Researcher: The target is the Phage-Barnase-EndoU-ColicinE5/D-RelE like nuclease 2 domain-containing protein from Candidatus Roizmanbacteria, possibly a single domain of it.

Target sequence: MSHQTFKSRSDVPIRLTSERLAHILENHQEMMSYVFELEVIIRDPDYIIEGKQQERISLREYKNYYLVVIYKEDQNTKDGFIITAFKTTNIQYYSRKNILWKKI

Starting nanobody, numbered sequentially along the chain: QVQLQESGGGLVQPGGSLRLSCIASGRTFSNSTLGWFRQVPGKERTFVSGITVSTGYTYYVNSVKGRFTISRDRAKNTVYLQMNSLKPEDTAVYYCAATYPGQGEEYWGQGTQVTVSS

Modelled complex:
């Protein structure tokens, strides 16, 4: 079994499979520079936003961009997984979503 | 500063094999993630395969699974891409890229040409 696991803010282990990482890099090649940041985005985001179909969107704000991880988690089963990740400058789109959590 | 150098490209017939190498100087690969990318002229570079060098954890796009194998030799500070069952659509310039923990920076080689043609 090939996967990495990162703890979410809720202490839920979030799996990043080799298939998901390949998907991220195939579709969001800029994330090659940020492979090691995926863990901190999950563990220590600046925002968590409600996504579609119970997805969670973790964002970390950098000087002129956001790094975004979309994932699911279930606190009852203590299981979660990363769906995708990307870099964006389109902060206005995300600022209009329901904020589930924001760092003080 | 890290410099990456690819080698092993060339001209092969369909069904043939090549082994690409990526060697780092200035910094060891030991704590890096390394990816192979390829680019056809006029198109964006696309991801092919990667390895987390410390663990040996590998990942591949679907179009190369079963044909390409990424591997490492930490003693030689080298990562390889073994390419088997090559097809004309594999024709591209192949680049290695490495990223390290922190900073969000990446380092690229200059590329090696792979041509698959009758």
């Amino acid at each position: 079994m090939s996967h990495q696991t990162f703890k979410s803010r809720s202490d839920v282990p979030i799996r990043l499979t080799s298939e998901r990482l390949a998907h991220i890099l195939e579709n969001h090649q800029e994330m090659m520079s940020y492979v090691f940041e995926l863990e901190v985005i999950i563990r220590d985001p600046d925002y968590i936003i409600e996504g579609k179909q119970q997805e969670r969107i973790s964002l970390r704000e950098y000087k002129n961009y956001y790094l975004v991880v979309i994932y699911k988690e279930d606190q009852n089963t203590k299981d979660g997984f990363i769906i995708t990740a990307f870099k964006t400058t389109n902060i206005q789109y995300y600022s209009r979503k329901n904020i589930l959590w924001k760092k003080i | 500063q890290v410099q990456l150098q690819e080698s092993g490209g060339g001209l092969v017939q369909p069904g043939g094999s090549l082994r690409l190498s990526c060697i780092a100087s200035g910094r060891t690969f030991s704590n890096s993630t390394l990816g192979w990318f390829r680019q056809v002229p006029g198109k964006e570079r696309t991801f092919v395969s990667g390895i987390t060098v410390s663990t040996g954890y590998t990942y591949y796009v679907n179009s190369v699974k079963g044909r390409f194998t990424i591997s490492r030799d930490r003693a030689k500070n080298t990562v390889y891409l073994q390419m088997n069952s090559l097809k004309p659509e594999d024709t591209a310039v192949y680049y290695c890229a490495a990223t390290y923990p922190g900073q969000g920076e990446e380092y690229w080689g200059q590329g090696t040409q792979v041509t698959v043609s009758s």

Modeller: All structures and effects here come from computation rather than experiment.

Researcher: What does A98G do in the nanobody's CDR3?

Modeller: It is predicted to weaken binding, so the starting sequence remains the working design. Alanine and glycine both just graze the target's M32, so the contacts don't explain the loss. Glycine may leave the base of the loop too flexible.

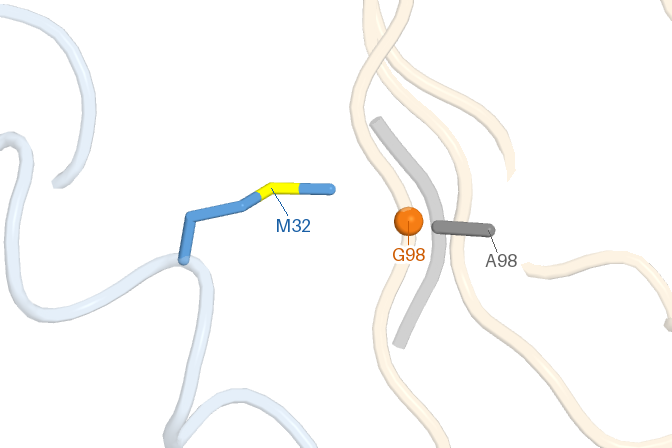
A98G beside the target's M32, with the old side chain in gray, the new in orange and target residues in blue. In every panel, a dashed line is a polar contact in that particular model; the discussion ignores those that don't recur across predictions.

Researcher: And Y57H+T99I, in CDR2 and CDR3?

Modeller: The modelled interaction gets weaker, and neither swap stays. Y57 lies against the target's S2, H3, Q4 and S18 and hydrogen-bonds to the backbone of S2, L16 and S18, whereas histidine only skims S2 to Q4. Isoleucine at 99 gives up threonine's hydrogen bond to the target's S33 backbone and shifts its packing from F36 toward S33 and V35. Either change could be responsible.

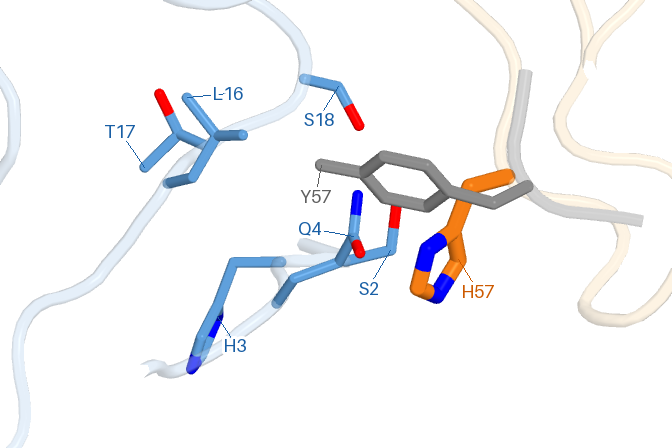
Y57H with the target's S2, H3, Q4 and L16 to S18.

Researcher: How does Y59V fare in CDR2?

Modeller: That design is much less likely to bind, by the model, and is dropped. Y59 covers S18, L21, A22 and L25 on a target helix, and with valine no reliable placement emerges. A short, purely nonpolar side chain probably can't span that patch and offers nothing in exchange.

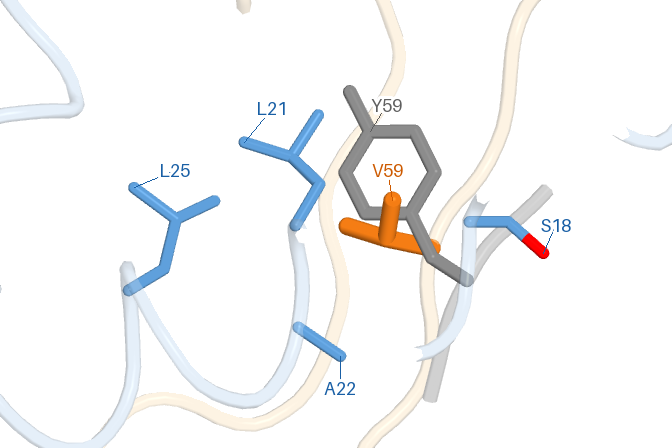
Y59V with the target's S18, L21, A22 and L25.

Researcher: What about T99M+E106M, both in CDR3?

Modeller: Predicted binding weakens sharply, so both are discarded. T99 rests on the target's M32 and F36 and hydrogen-bonds to the S33 backbone, while E106 also hydrogen-bonds to S33. The double methionine variant has no dependable pose. Losing both polar partners of S33 is a plausible cause, though the swaps can't be separated.

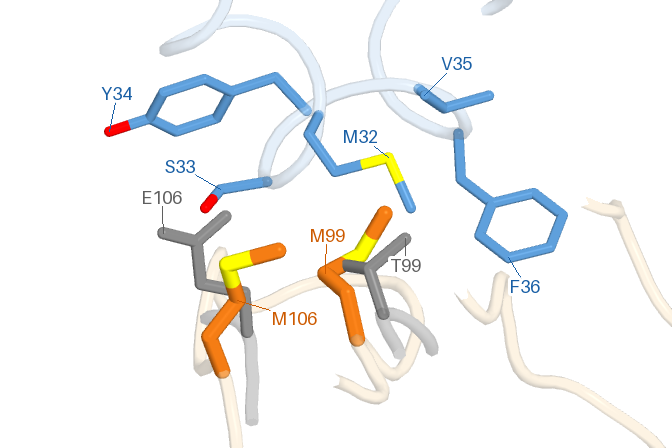
T99M+E106M with the target's M32 to F36.

Researcher: What does T99I do alone?

Modeller: It makes the modelled interaction weaker, so threonine stays. Isoleucine still meets the target's M32 and F36 but has no hydroxyl for the S33 backbone. Elsewhere, the nanobody's F47 and Y57 gain hydrogen bonds involving backbone at the target's Q29 and T17 respectively, and its F37 leaves Q29. I infer that packing alone is not enough at 99. This swap could also account for the loss with Y57H+T99I.

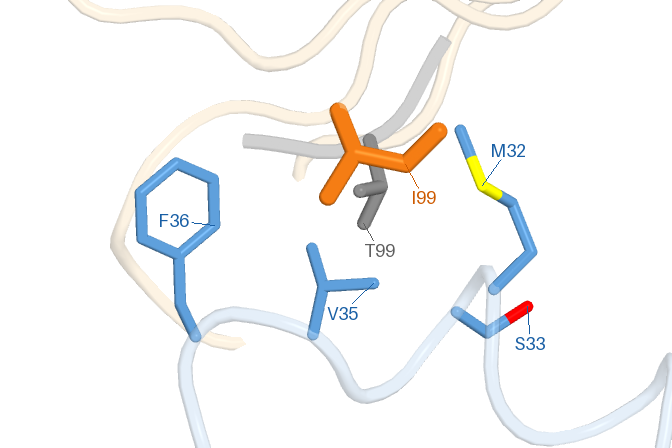
T99I with the target's M32, S33, V35 and F36.

Researcher: And S32R+Y57G, in CDR1 and CDR2?

Modeller: The pair is predicted to weaken binding greatly and is not kept. The nanobody's S32 only brushes the target's F36, while Y57 makes extensive contact around the target's N-terminus and S18. The variant can't be placed with confidence. Removing the whole ring is the obvious suspect, but the bulky arginine may contribute.

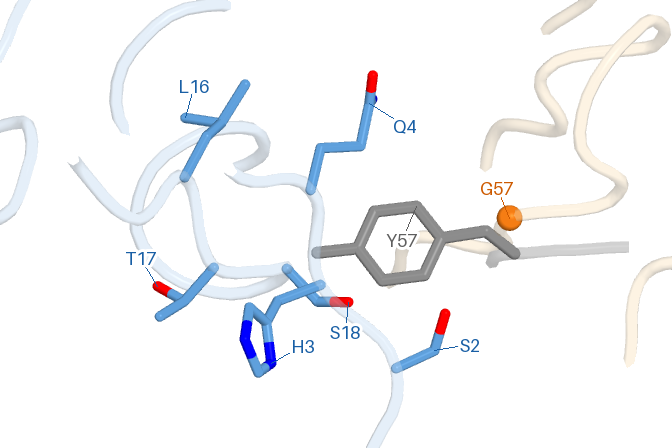
Y57G with the target's S2 to Q4 and L16 to S18.

Researcher: What happens with P101Y in CDR3?

Modeller: By the model, it is less likely to bind, so proline remains. Both residues sit against the target's F36. The nanobody's T33 gains contact with the target's M32, while Y57 loses its hydrogen bonds to the target backbone. Those distant changes suggest that the nanobody settles differently without proline's constraint on the loop.

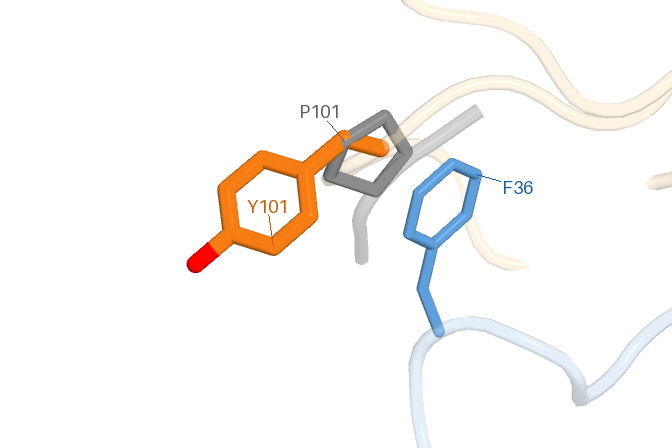
P101Y with the target's F36.

Researcher: How about N31I in CDR1?

Modeller: The modelled interaction gets far weaker, and the swap is rejected. N31 has only a glancing contact with the target's F36, yet isoleucine leaves no credible pose. So little contact doesn't explain that. Asparagine may help shape the loop.

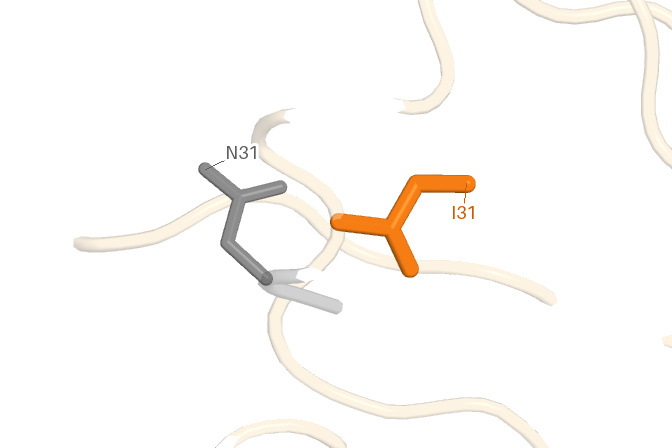
N31I, with the variant laid onto the earlier design's pose and no target residue near enough to draw.

Researcher: And Y100P in CDR3?

Modeller: It is predicted to weaken binding, so we keep tyrosine. Y100 grazes the target's F36, and proline has no consistent target contact. The nanobody's T33 moves from F36 to the target's M32, T99 gains a hydrogen bond to the M32 backbone, and Y57 lets go of the target's S2. Proline may bend CDR3 in a way that disturbs the wider fit.

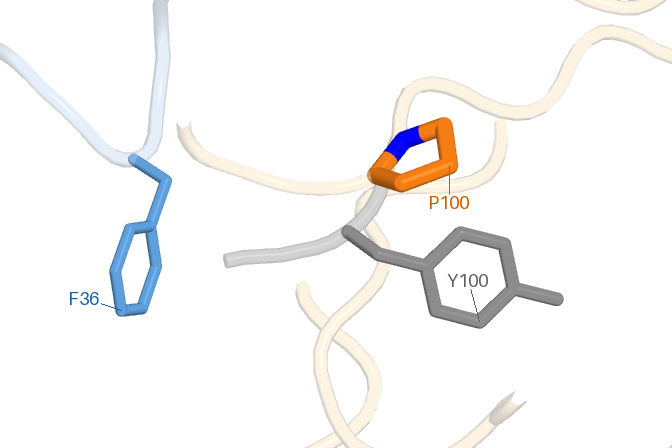
Y100P with the target's F36.

Researcher: What comes of L34F+P101W, in CDR1 and CDR3?

Modeller: This design is far less likely to bind, by the model, and the working design is unchanged. The nanobody's L34 scarcely reaches the target's M32, and P101 rests on F36. With both larger rings, no convincing complex forms. Tryptophan could disrupt CDR3, as tyrosine seems to, or phenylalanine could crowd the nanobody's core.

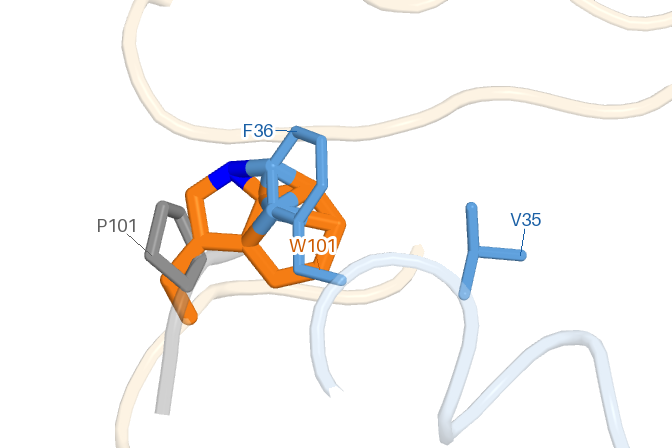
P101W with the target's V35 and F36.

Researcher: What about Y57F+E105K, in CDR2 and CDR3?

Modeller: The modelled interaction gets stronger, and the working design takes both. Phenylalanine keeps the ring against the target's S2, H3, Q4 and S18 without tyrosine's hydrogen bonds, so those appear dispensable. Position 105 only skims the target's S33 before and after, but the nanobody's G102 backbone gains a hydrogen bond to the target's E37. Reversing the charge may suit that acidic neighbour, although neither swap can be credited alone.

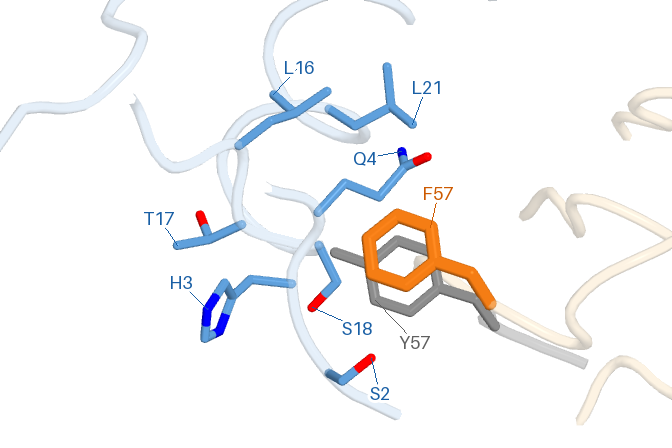
Y57F with the target's S2 to Q4, L16 to S18 and L21.

Researcher: From there, what does K105R do?

Modeller: Predicted binding is about the same, so lysine stays. Both side chains are positive and make only slight contact with the target's S33. Arginine's larger head finds no new partner.

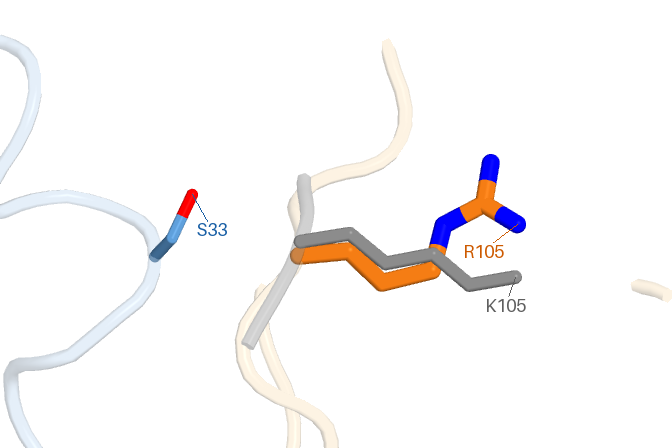
K105R with the target's S33.

Researcher: And G102N in CDR3?

Modeller: The design is about as likely to bind as before, by the model, and we keep glycine. The hydrogen bond to the target's E37 survives. It comes from the nanobody's backbone, which probably explains why adding a side chain matters little.

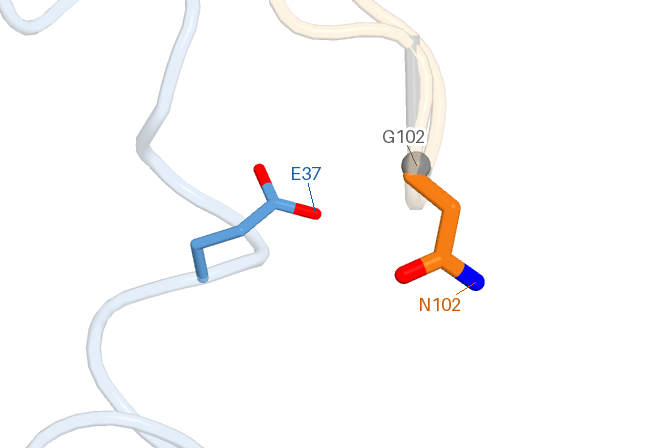
G102N with the target's E37.

Researcher: How does E106T turn out?

Modeller: It is predicted to strengthen binding and joins the working design. Glutamate offers just a hydrogen bond to the target's S33. Threonine engages that serine more fully, with hydrogen bonds involving the side chains and backbones of both residues, and also packs against the target's M32. The shorter side chain seems to let CDR3 nestle against this helix.

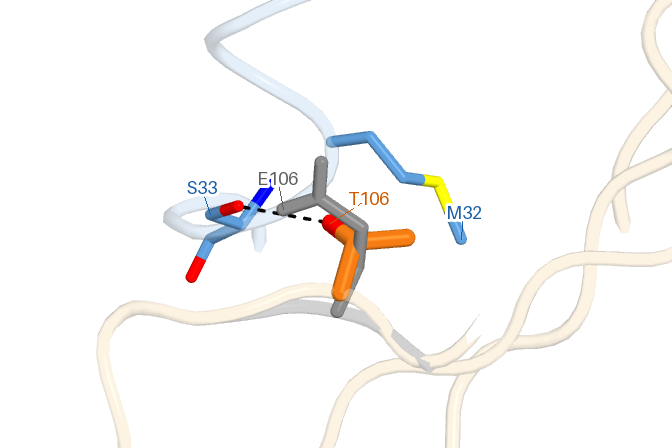
E106T with the target's M32 and S33.

Researcher: What about S32V+G102A, in CDR1 and CDR3?

Modeller: The modelled interaction hardly changes, so neither is adopted. Valine brushes the target's F36 as serine does, and alanine preserves the backbone hydrogen bond to the target's E37. The nanobody's T99 trades contact with F36 for packing on the target's S33 and a hydrogen bond to the M32 backbone, while F57 loses touch with the target's M1. These shifts apparently balance out.

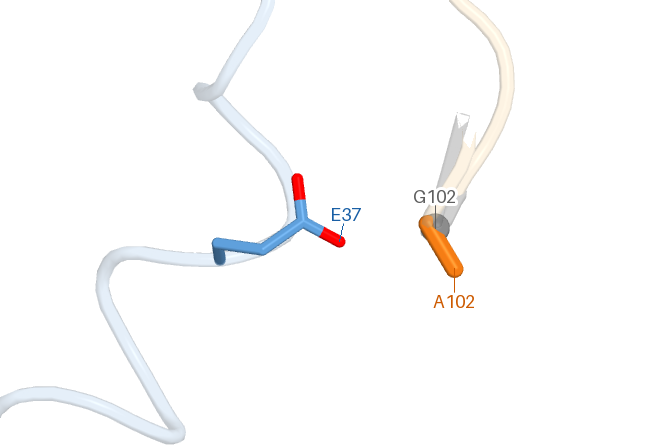
G102A with the target's E37.

Researcher: And Y59L+G104S, in CDR2 and CDR3?

Modeller: Together they are predicted to weaken binding severely, and both are dropped. Y59 lies across the target's S18, L21 and L25, whereas G104 only skirts its S33 and Y34. The variant has no trustworthy pose. Leucine, like valine, lacks both the ring and the hydroxyl, but serine could also distort CDR3.

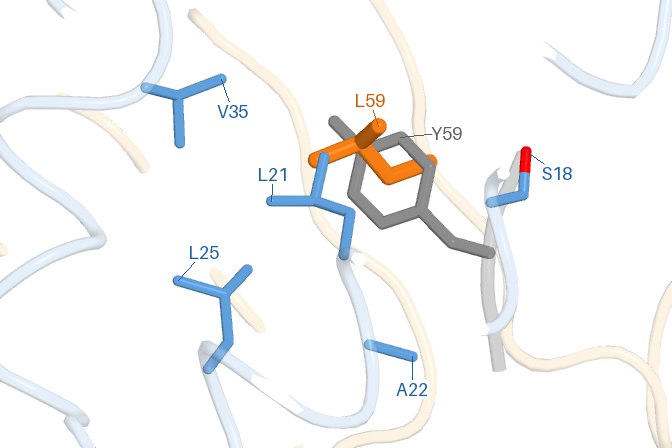
Y59L with the target's S18, L21, A22, L25 and V35.

Researcher: What does Y100L do?

Modeller: The model makes it much less likely to bind, so Y100 stays. The nanobody adopts a different pose, with leucine just reaching the target's E39 where tyrosine grazes F36. Together with the proline result, this suggests that Y100 supports the binding shape of CDR3 despite its slight direct contact.

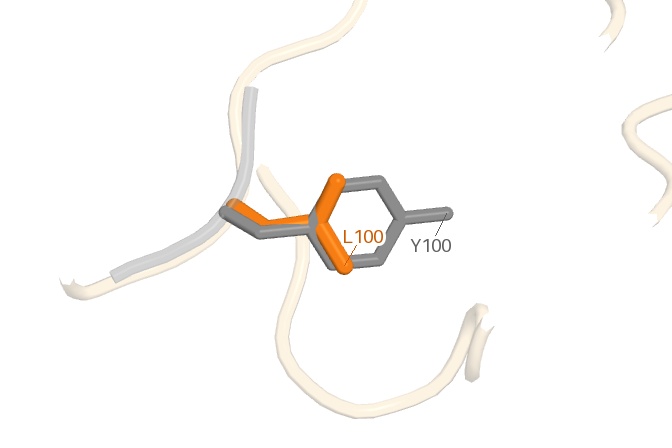
Y100L, with the old nanobody laid onto the new pose and no target residue near enough to draw.

Researcher: How about T33A in CDR1?

Modeller: The modelled interaction gets stronger, and alanine enters the working design. It keeps threonine's packing against the target's V35 and F36, and the nanobody's T52 now reaches F36 too. A small nonpolar side chain probably lets this greasy patch sit closer.

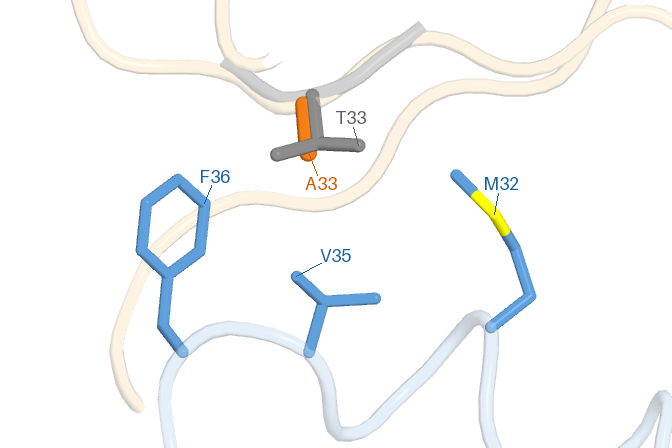
T33A with the target's M32, V35 and F36.

Researcher: And Y59T?

Modeller: Predicted binding is essentially unchanged, so tyrosine is retained. Threonine still packs on the target's S18 and L21, loses L25, and hydrogen-bonds to the backbone of S18 and A22. The nanobody's T58 backbone also bonds to S18, while A33 loses the target's V35. The polar contacts may repay the lost ring, which valine and leucine could not do, though those appear in different backgrounds.

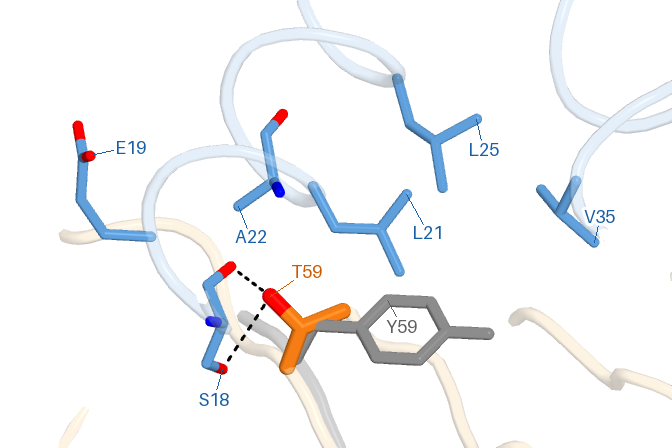
Y59T with the target's S18, E19, L21, A22, L25 and V35.

Researcher: Which design is best overall?

Modeller: The one carrying T33A+Y57F+E105K+E106T. It has a confidently modelled interface and is predicted to bind much more strongly than the start.

Final nanobody: QVQLQESGGGLVQPGGSLRLSCIASGRTFSNSALGWFRQVPGKERTFVSGITVSTGFTYYVNSVKGRFTISRDRAKNTVYLQMNSLKPEDTAVYYCAATYPGQGKTYWGQGTQVTVSS

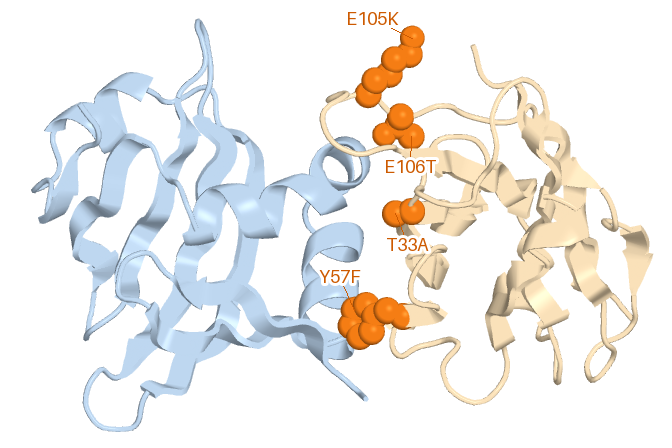
The final complex, with the target in pale blue, the nanobody in pale orange and side chains that differ from the start as orange spheres.

Researcher: What does this target want from a binder?

Modeller: The predictions favor covering two neighbouring areas. One takes in the target's S2 to Q4 and the helix from S18 to E26. It suits an aromatic ring at nanobody position 57, with no hydroxyl required, and either tyrosine or a hydrogen-bonding threonine at 59. The framework's F47 and V61 add packing along that helix.

The other runs from the target's M32 to E37 and favors compact side chains. On the nanobody, that means alanine at 33 against V35 and F36, threonines at 99 and 106 to pack on M32 and hydrogen-bond to S33, and proline at 101 against F36. The nanobody's F37 and T52 add contact with M32 and F36 respectively. Position 102 bonds to E37 through its backbone and tolerates glycine, alanine or asparagine, while lysine and arginine do equally well at 105.

The predictions argue against purely aliphatic replacements at 59, losing the hydroxyl at 99, stripping the ring from 57 and putting large rings at 101. They also favor leaving the nanobody's N31, A98 and Y100 alone, since residues that hardly meet the target may still hold the loops in shape.